# Variants of a minibinder against the Sle1 Peptidase C51 domain

The target was the Peptidase C51 domain of N-acetylmuramoyl-L-alanine amidase Sle1 from Staphylococcus aureus.

Target sequence: ASATTTNRGYNTPVFSHQNLYTWGQCTYHVFNRRAEIGKGISTYWWNANNWDNAAAADGYTIDNRPTVGSIAQTDVGYYGHVMFVERVNNDGSILVSEMNYSAAPGILTYRTVPAYQVNNYRYIH

Starting binder sequence: SFRKAFNRIMSMLENYAKQQGTKKQLKKAKKIFKEMRKGFKKLEKMGNPSMKEVRKFARKYGRKFFRALGVDFTEDDAREMARNMALGV

Backbone model:
């Protein structure tokens, strides 16, 4: 089902789809993680490099400012990449969780994105 | 485009069946994919099918596919699949 909710001034539609993203990929992880926090996203956004455009078409707020629970998105790489923002630190860095970045598909890893790199990403709220 | 969106959705369903289904379920899914492609050709030949027609298509074949894999497919699921087929984003 599809619904639109407002959270801290963001447009955050909520979907309840089966996860059709390829198991073990970055998109698969982020889909599941968003569902876990009650902010389920569409399963139809295709490759990570399409997520910003597809999310915008679904009415999501997208900007360059991270929030806990937002999706950090980049077009860098063949298919692009997406990560889930687990924490925003006081120094402006963020902790992200991801699959298929530094480890094999299906292996969850965490990394800190330093503050000077944070605004290199789009954030889907 | 309508065709591109359909092909993307078909690819996602195929990957899902390969990764999540048993060999038996994948065999059933392959038959359903053939039916879906034939049904899509009919839908495409309408030239400008209404959202109602696209939703009917999604309901029919979405139910068939997901039931074959033991997964529920609701009316809301059909509406969302149809919207994504029609919008082509």
């Amino acid at each position: 089902a599809s619904a639109t909710t407002t959270n801290r001034g963001y447009n955050t539609p909520v979907f309840s789809h089966q996860n059709l993203y390829t198991w073990g990929q970055c998109t698969y992880h982020v889909f599941n993680r968003r569902a876990e926090i009650g902010k389920g996203i569409s399963t139809y956004w295709w490759n990570a490099n399409n997520w910003d455009n597809a999310a915008a078409a679904d009415g999501y707020t997208i900007d360059n400012r991270p929030t806990v629970g937002s999706i950090a998105q980049t077009d860098v790489g063949y298919y692009g990449h997406v990560m889930f923002v687990e924490r925003v630190n006081n120094d402006g860095s963020i902790l992200v969780s991801e699959m298929n970045y530094s480890a094999a598909p299906g292996i969850l890893t965490y990394r800190t994105v330093p503050a000077y790199q944070v605004n290199n990403y789009r954030y889907i709220h | 485009s309508f065709r591109k969106a359909f092909n993307r959705i078909m690819s996602m369903l195929e990957n899902y069946a390969k990764q999540q289904g048993t060999k038996k379920q994948l065999k059933k899914a392959k038959k359903i994919f053939k039916e879906m492609r034939k049904g899509f050709k009919k839908l495409e030949k309408m030239g400008n099918p209404s959202m109602k027609e696209v939703r009917k298509f999604a309901r029919k074949y979405g139910r068939k596919f997901f039931r074959a894999l033991g997964v529920d497919f609701t009316e809301d699921d059909a509406r969302e699949m149809a919207r994504n087929m029609a919008l082509g984003v």

All structures and outcomes below were predicted computationally, and none was checked by experiment.

(1) The L13D swap in helix 1 was flagged by the prediction as binding far more loosely than the starting design. Binder Leu13 had rested against target Leu20, whereas the mutant could not be placed reliably on the target. A carboxylate was probably costly to bury beside that nonpolar side chain. The starting sequence remained the working design.

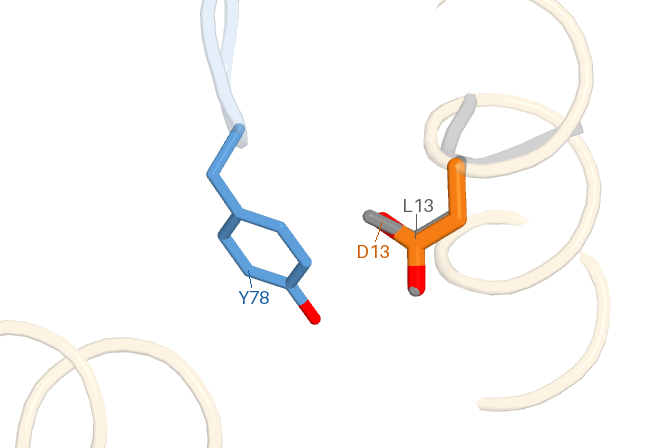
L13D, with the earlier binder overlaid on the new pose, showing the old side chain in gray, the new one in orange and target Tyr78 in blue. Only one of the repeated predictions is pictured each time, with dashes for its possible hydrogen bonds; the description keeps to bonds found in a majority of the models.

(2) As a variant of the working design, F66Y/E80D was a stronger predicted binder. In helix 3, Tyr66 preserved the contact with target Leu20 and added a hydrogen bond to target Tyr44. In helix 4, the shorter Asp80 stayed against target Phe15 and His17, now hydrogen-bonding to the latter and touching Tyr44. Binder Asp77 also bonded to Tyr44. These polar contacts plausibly helped, although neither swap was isolated here. Both were carried forward.

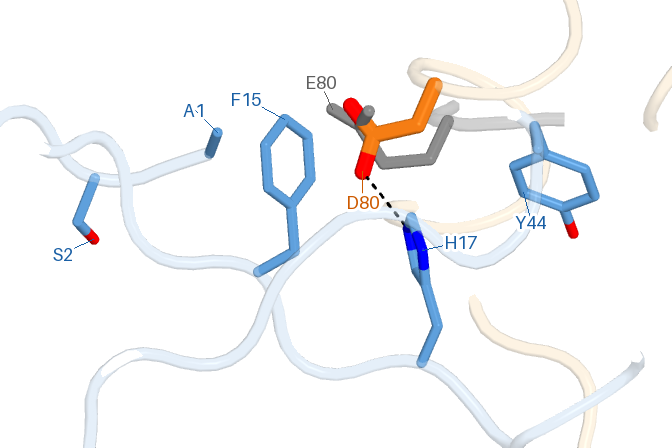
E80D with target Phe15, His17 and Tyr44.

(3) Bearing Q19N/G39A, the binder probably bound less strongly in the model. Gln19 in helix 1 had lain against target Trp23 and hydrogen-bonded to its backbone, while Asn19, one methylene shorter, only grazed target Thr22. Position 39 in helix 2 made no lasting target contact in either form. Lost reach was thus the likelier cause, though an effect of G39A could not be excluded. Neither swap was kept.

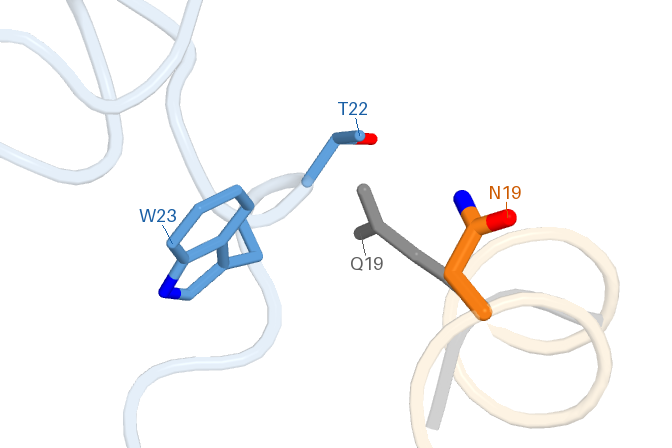
Q19N with target Thr22 and Trp23.

(4) With D80W introduced, the predicted affinity fell sharply. Trp80 still touched target Phe15 and His17 and reached Ser2 and Asp58, but it exchanged the hydrogen bond to His17 for one to Ser2 and left Tyr44. Binder Asn84 and Val89 also lost their packing against target Tyr44 and Ala54, respectively, suggesting that the bulky indole disturbed the seating of helix 4. Asp80 was retained.

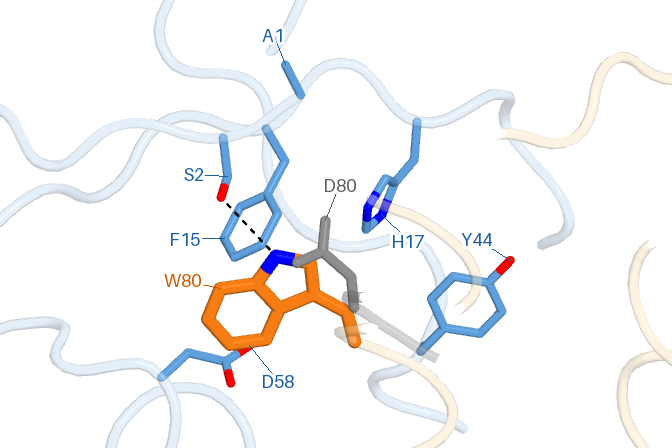
D80W with target Ser2, Phe15, His17, Tyr44 and Asp58.

(5) For D80F/V89D, our model estimated greatly diminished binding. Phe80 removed the carboxylate that had bonded to target His17, and Asp89 put a charge at the binder's terminal position, where valine had met target Ala54 and Ala57. Either change could have been harmful, but no dependable bound arrangement emerged to distinguish them. Both were discarded.

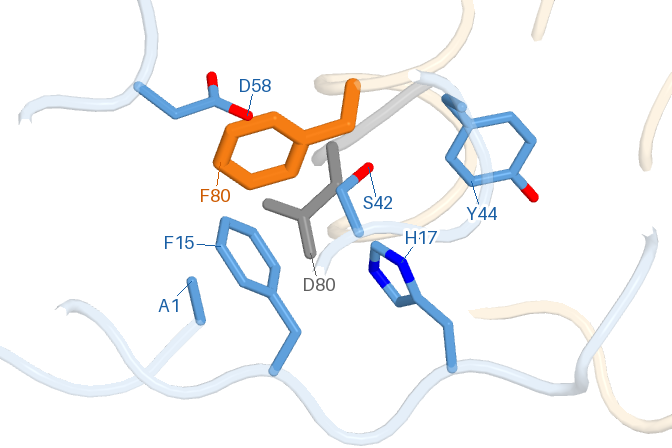
D80F with target Phe15, His17, Ser42, Tyr44 and Asp58.

(6) Computed binding after D76E probably deteriorated. Asp76 in helix 4 had only brushed target His17, whereas the longer Glu76 lay against target Ala1 and Phe15 and hydrogen-bonded to the Ser16 backbone. These added contacts did not explain the outcome. The working design kept Asp76.

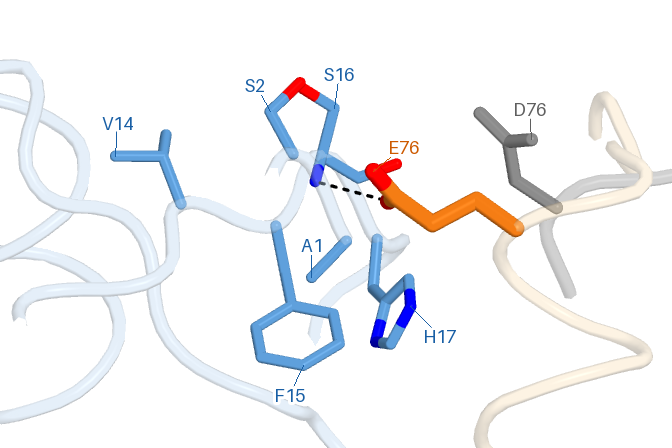
D76E with target Ala1, Phe15, Ser16 and His17.

(7) The R79K/D80E mutant was flagged as a far looser binder in the prediction, and its position on the target was uncertain. Both helix 4 swaps conserved charge. Arg79 had made only marginal contact with target Ala1, while Asp80 had fitted among target Phe15, His17 and Tyr44. Lengthening the acid may have spoiled that fit, but the starting design had accommodated Glu80, so the size of the loss was unexplained. Neither swap was adopted.

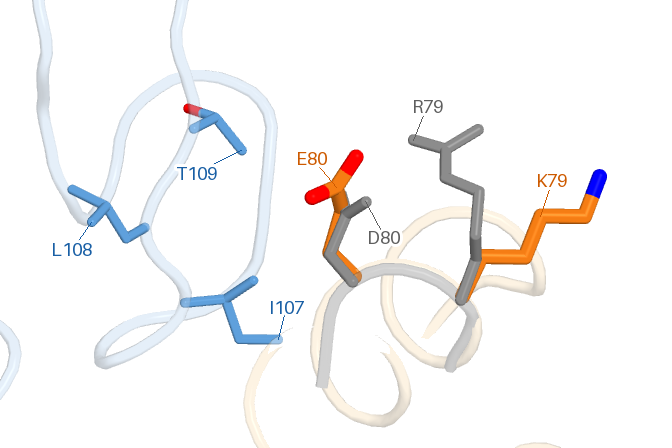
R79K/D80E, with the earlier binder overlaid on the new pose and target Ile107, Leu108 and Thr109 drawn.

(8) As a variant of the working design, L13Y was predicted to be a stronger binder. Leu13 by now made only glancing contact with target Leu20, and the larger Tyr13 settled against it, presumably covering the nonpolar side chain more fully. Binder Tyr66 gained contact with target Gln18. The improvement came even though target Tyr44 lost its hydrogen bonds to binder Tyr66 and Asp77 and its contact with Asp80. L13Y joined the working design.

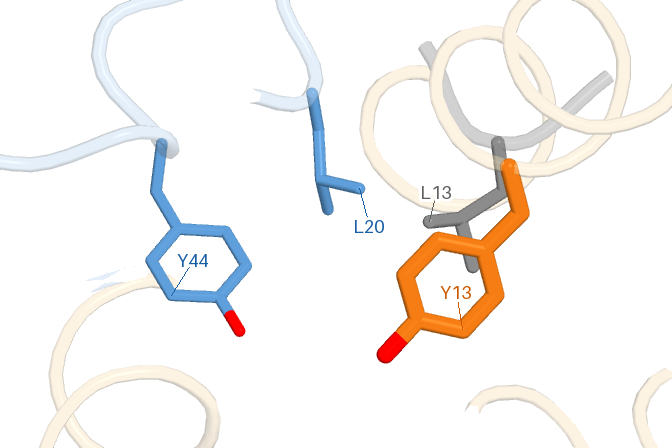
L13Y with target Leu20 and Tyr44.

(9) Bearing D77Q, the binder was expected to bind with about the same strength. Asp77 in helix 4 had skimmed target Ser16, His17 and Tyr44, and the neutral Gln77 sat more closely against His17. Binder Arg79 gained a hydrogen bond to the target Ala1 backbone, while Gln19 lost its packing against target Trp23. The charge at position 77 therefore appeared dispensable in this background. The swap was not carried forward.

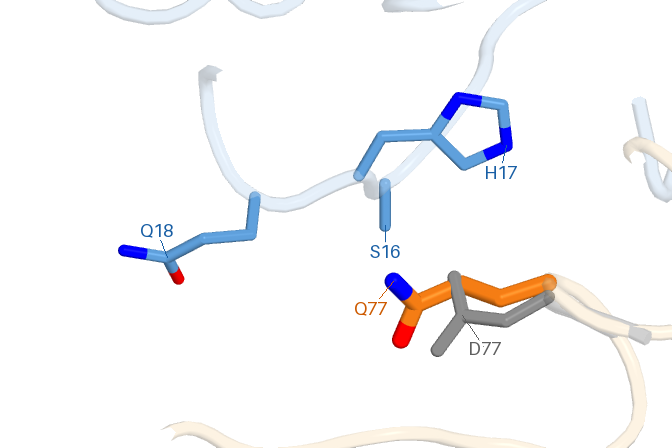
D77Q with target Ser16, His17 and Gln18.

(10) With Y66W/N84F introduced, the modelled affinity dropped steeply. Trp66 touched target Leu20 as well as Gln18. In helix 4, Phe84 stayed against target Tyr44 but could not reproduce the hydrogen bond from Asn84 to that residue's backbone. Helix 1 gained some contacts, but its Ile9, Ser11 and Met12 parted from target Tyr44, Trp46 and Tyr21, respectively. Added bulk, the lost amide or both may have been responsible. The pair was rejected.

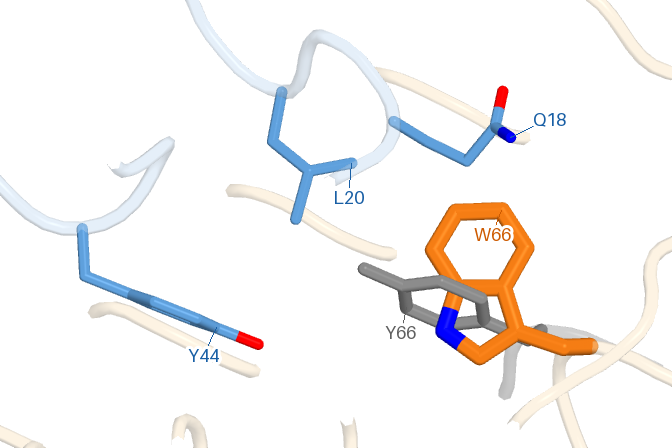
Y66W with target Gln18, Leu20 and Tyr44.

(11) Our model estimated that Y66L/R83S probably diminished binding. Leu66 contacted target Leu20 in place of Gln18. In helix 4, Arg83 had formed a salt bridge with target Asp58 and a hydrogen bond to the Ala57 backbone, and the short Ser83 made neither. Losing the charge pair was a plausible cause, but it could not be separated from removal of the ring at position 66. The working design was unchanged.

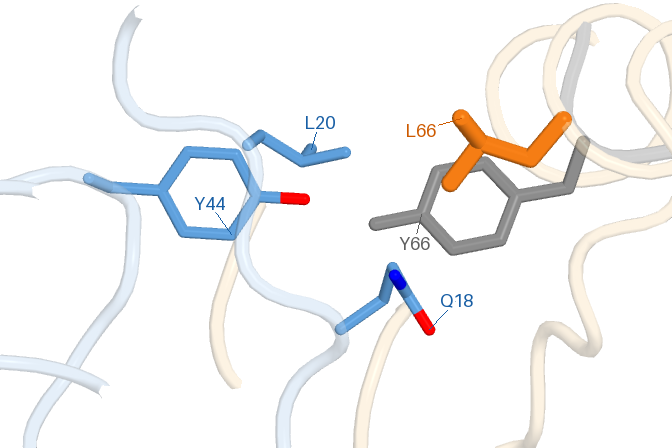
Y66L with target Gln18, Leu20 and Tyr44.

(12) Predicted binding after L87W deteriorated markedly. Leu87 in helix 4 had scarcely reached target Ala57. Trp87 pressed against it, but binder Arg83 lost its hydrogen bond to the Ala57 backbone and Val89 lost contact with the same residue. The indole seemed to win its contact by crowding out its neighbours. Leu87 was retained.

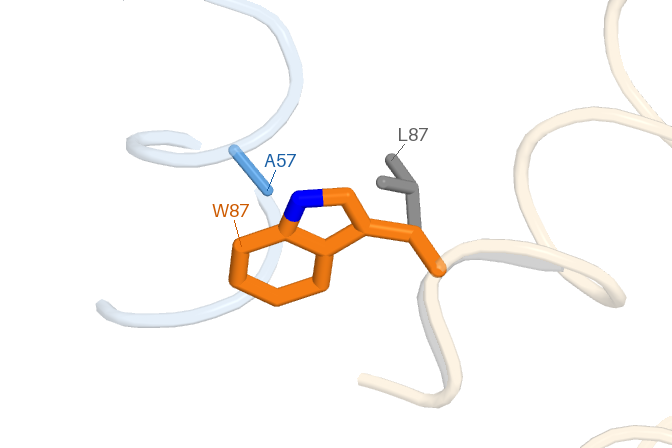
L87W with target Ala57.

(13) The V71L/N84Q mutant was flagged by the model as binding more tightly than the working design. Leu71, in a binder loop, met target Gln18 as valine had. The longer amide of Gln84 left target Tyr44 to lie against Ala54, hydrogen-bonding to its backbone and to Asp58. Binder Arg8 and Tyr66 gained hydrogen bonds to target Asn50 and Tyr44, while Asp80 and Arg83 lost theirs to target His17 and Ala57. The new reach at position 84 may have helped, but V71L could also have contributed. Both swaps were carried forward.

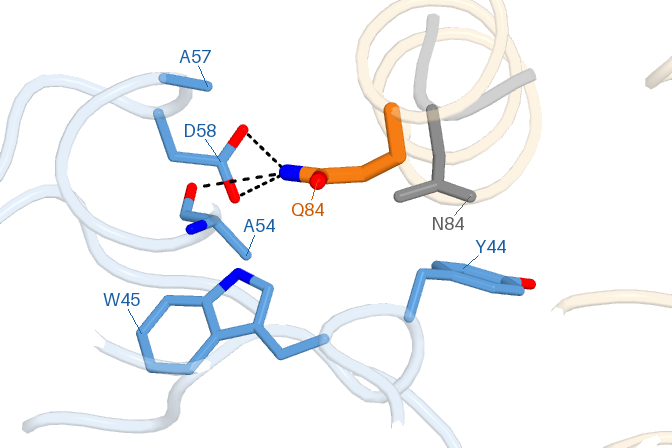
N84Q with target Tyr44, Ala54 and Asp58.

(14) As a variant of the working design, the Y13L reversion was about equally effective in predicted binding. Leu13 had only slight contact with target Leu20, but binder Ile9 and Gln84 gained contact with target Tyr44, perhaps in compensation. The earlier advantage of tyrosine thus appeared to depend on the surrounding sequence. Tyr13 was kept.

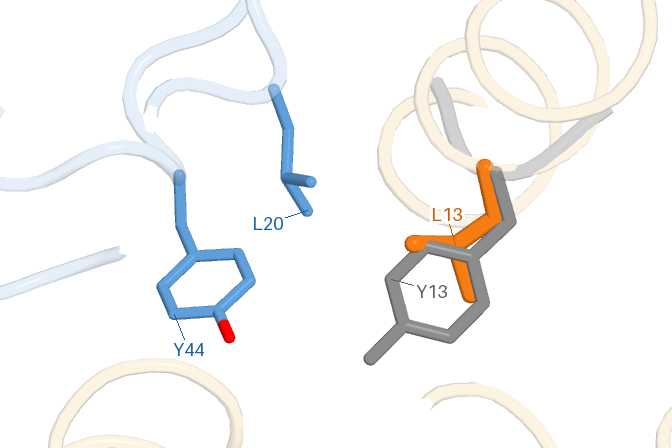
Y13L with target Leu20 and Tyr44.

(15) Bearing the Y66F reversion, the binder had essentially unchanged computed affinity. Phe66 lacked the hydrogen bond to target Tyr44 but still lay against Gln18 and Leu20. Binder Tyr13 and Gln84 gained contact with Tyr44, and Val89 left target Ala54 and Ala57. The hydroxyl seemed dispensable, hinting that E80D had driven the gain in mutant 2, although the backgrounds differed. Tyr66 was kept.

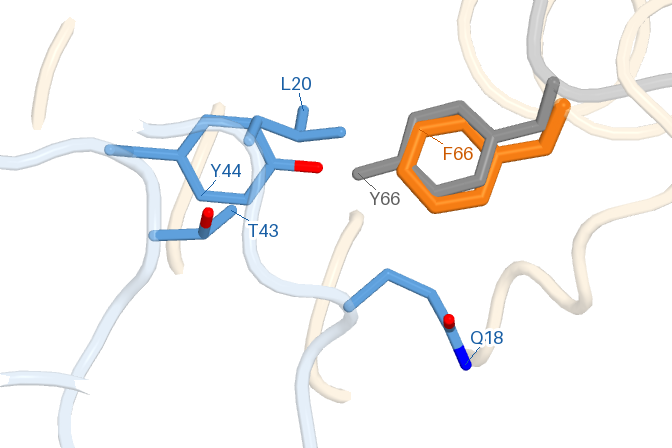
Y66F with target Gln18, Leu20 and Tyr44.

The best design overall was mutant 13, which carried L13Y/F66Y/V71L/E80D/N84Q and was predicted to bind far better than the starting design.

Final binder sequence: SFRKAFNRIMSMYENYAKQQGTKKQLKKAKKIFKEMRKGFKKLEKMGNPSMKEVRKFARKYGRKFYRALGLDFTEDDARDMARQMALGV

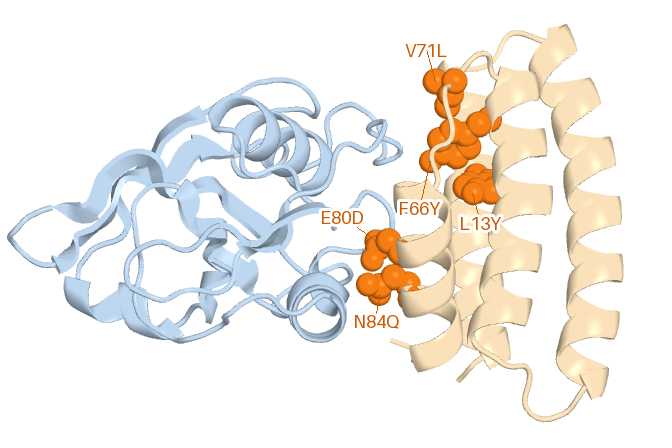
The final complex, with the target in pale blue, the binder in pale orange and the side chains that differ from the start as orange spheres.

The predictions favored nonpolar cover for target Leu20, supplied by binder Met12 and Tyr16, with Tyr or Leu at position 13 and Tyr or Phe at 66. Binder Arg8 and Met12 covered target Trp46, Leu71 met target Gln18, and position 19 probably needed the length of glutamine to reach target Trp23. Along helix 4, the preferred design placed a short acid at 80 among target Phe15, His17 and Tyr44, with Arg83 and Gln84 engaging target Asp58. Aliphatic residues at 87 and 89 lay beside target Ala57.

The predictions disfavored Asp at binder position 13, Trp at 80 or 87 and probably Glu at 76. Phe at 80 or 84, Asp at 89, Trp or Leu at 66, Ser at 83 and R79K/D80E were also suspect, but only on the evidence of paired swaps. On helix 4, every mutant that introduced a large aromatic side chain had much weaker predicted binding, even when the ring made new contacts.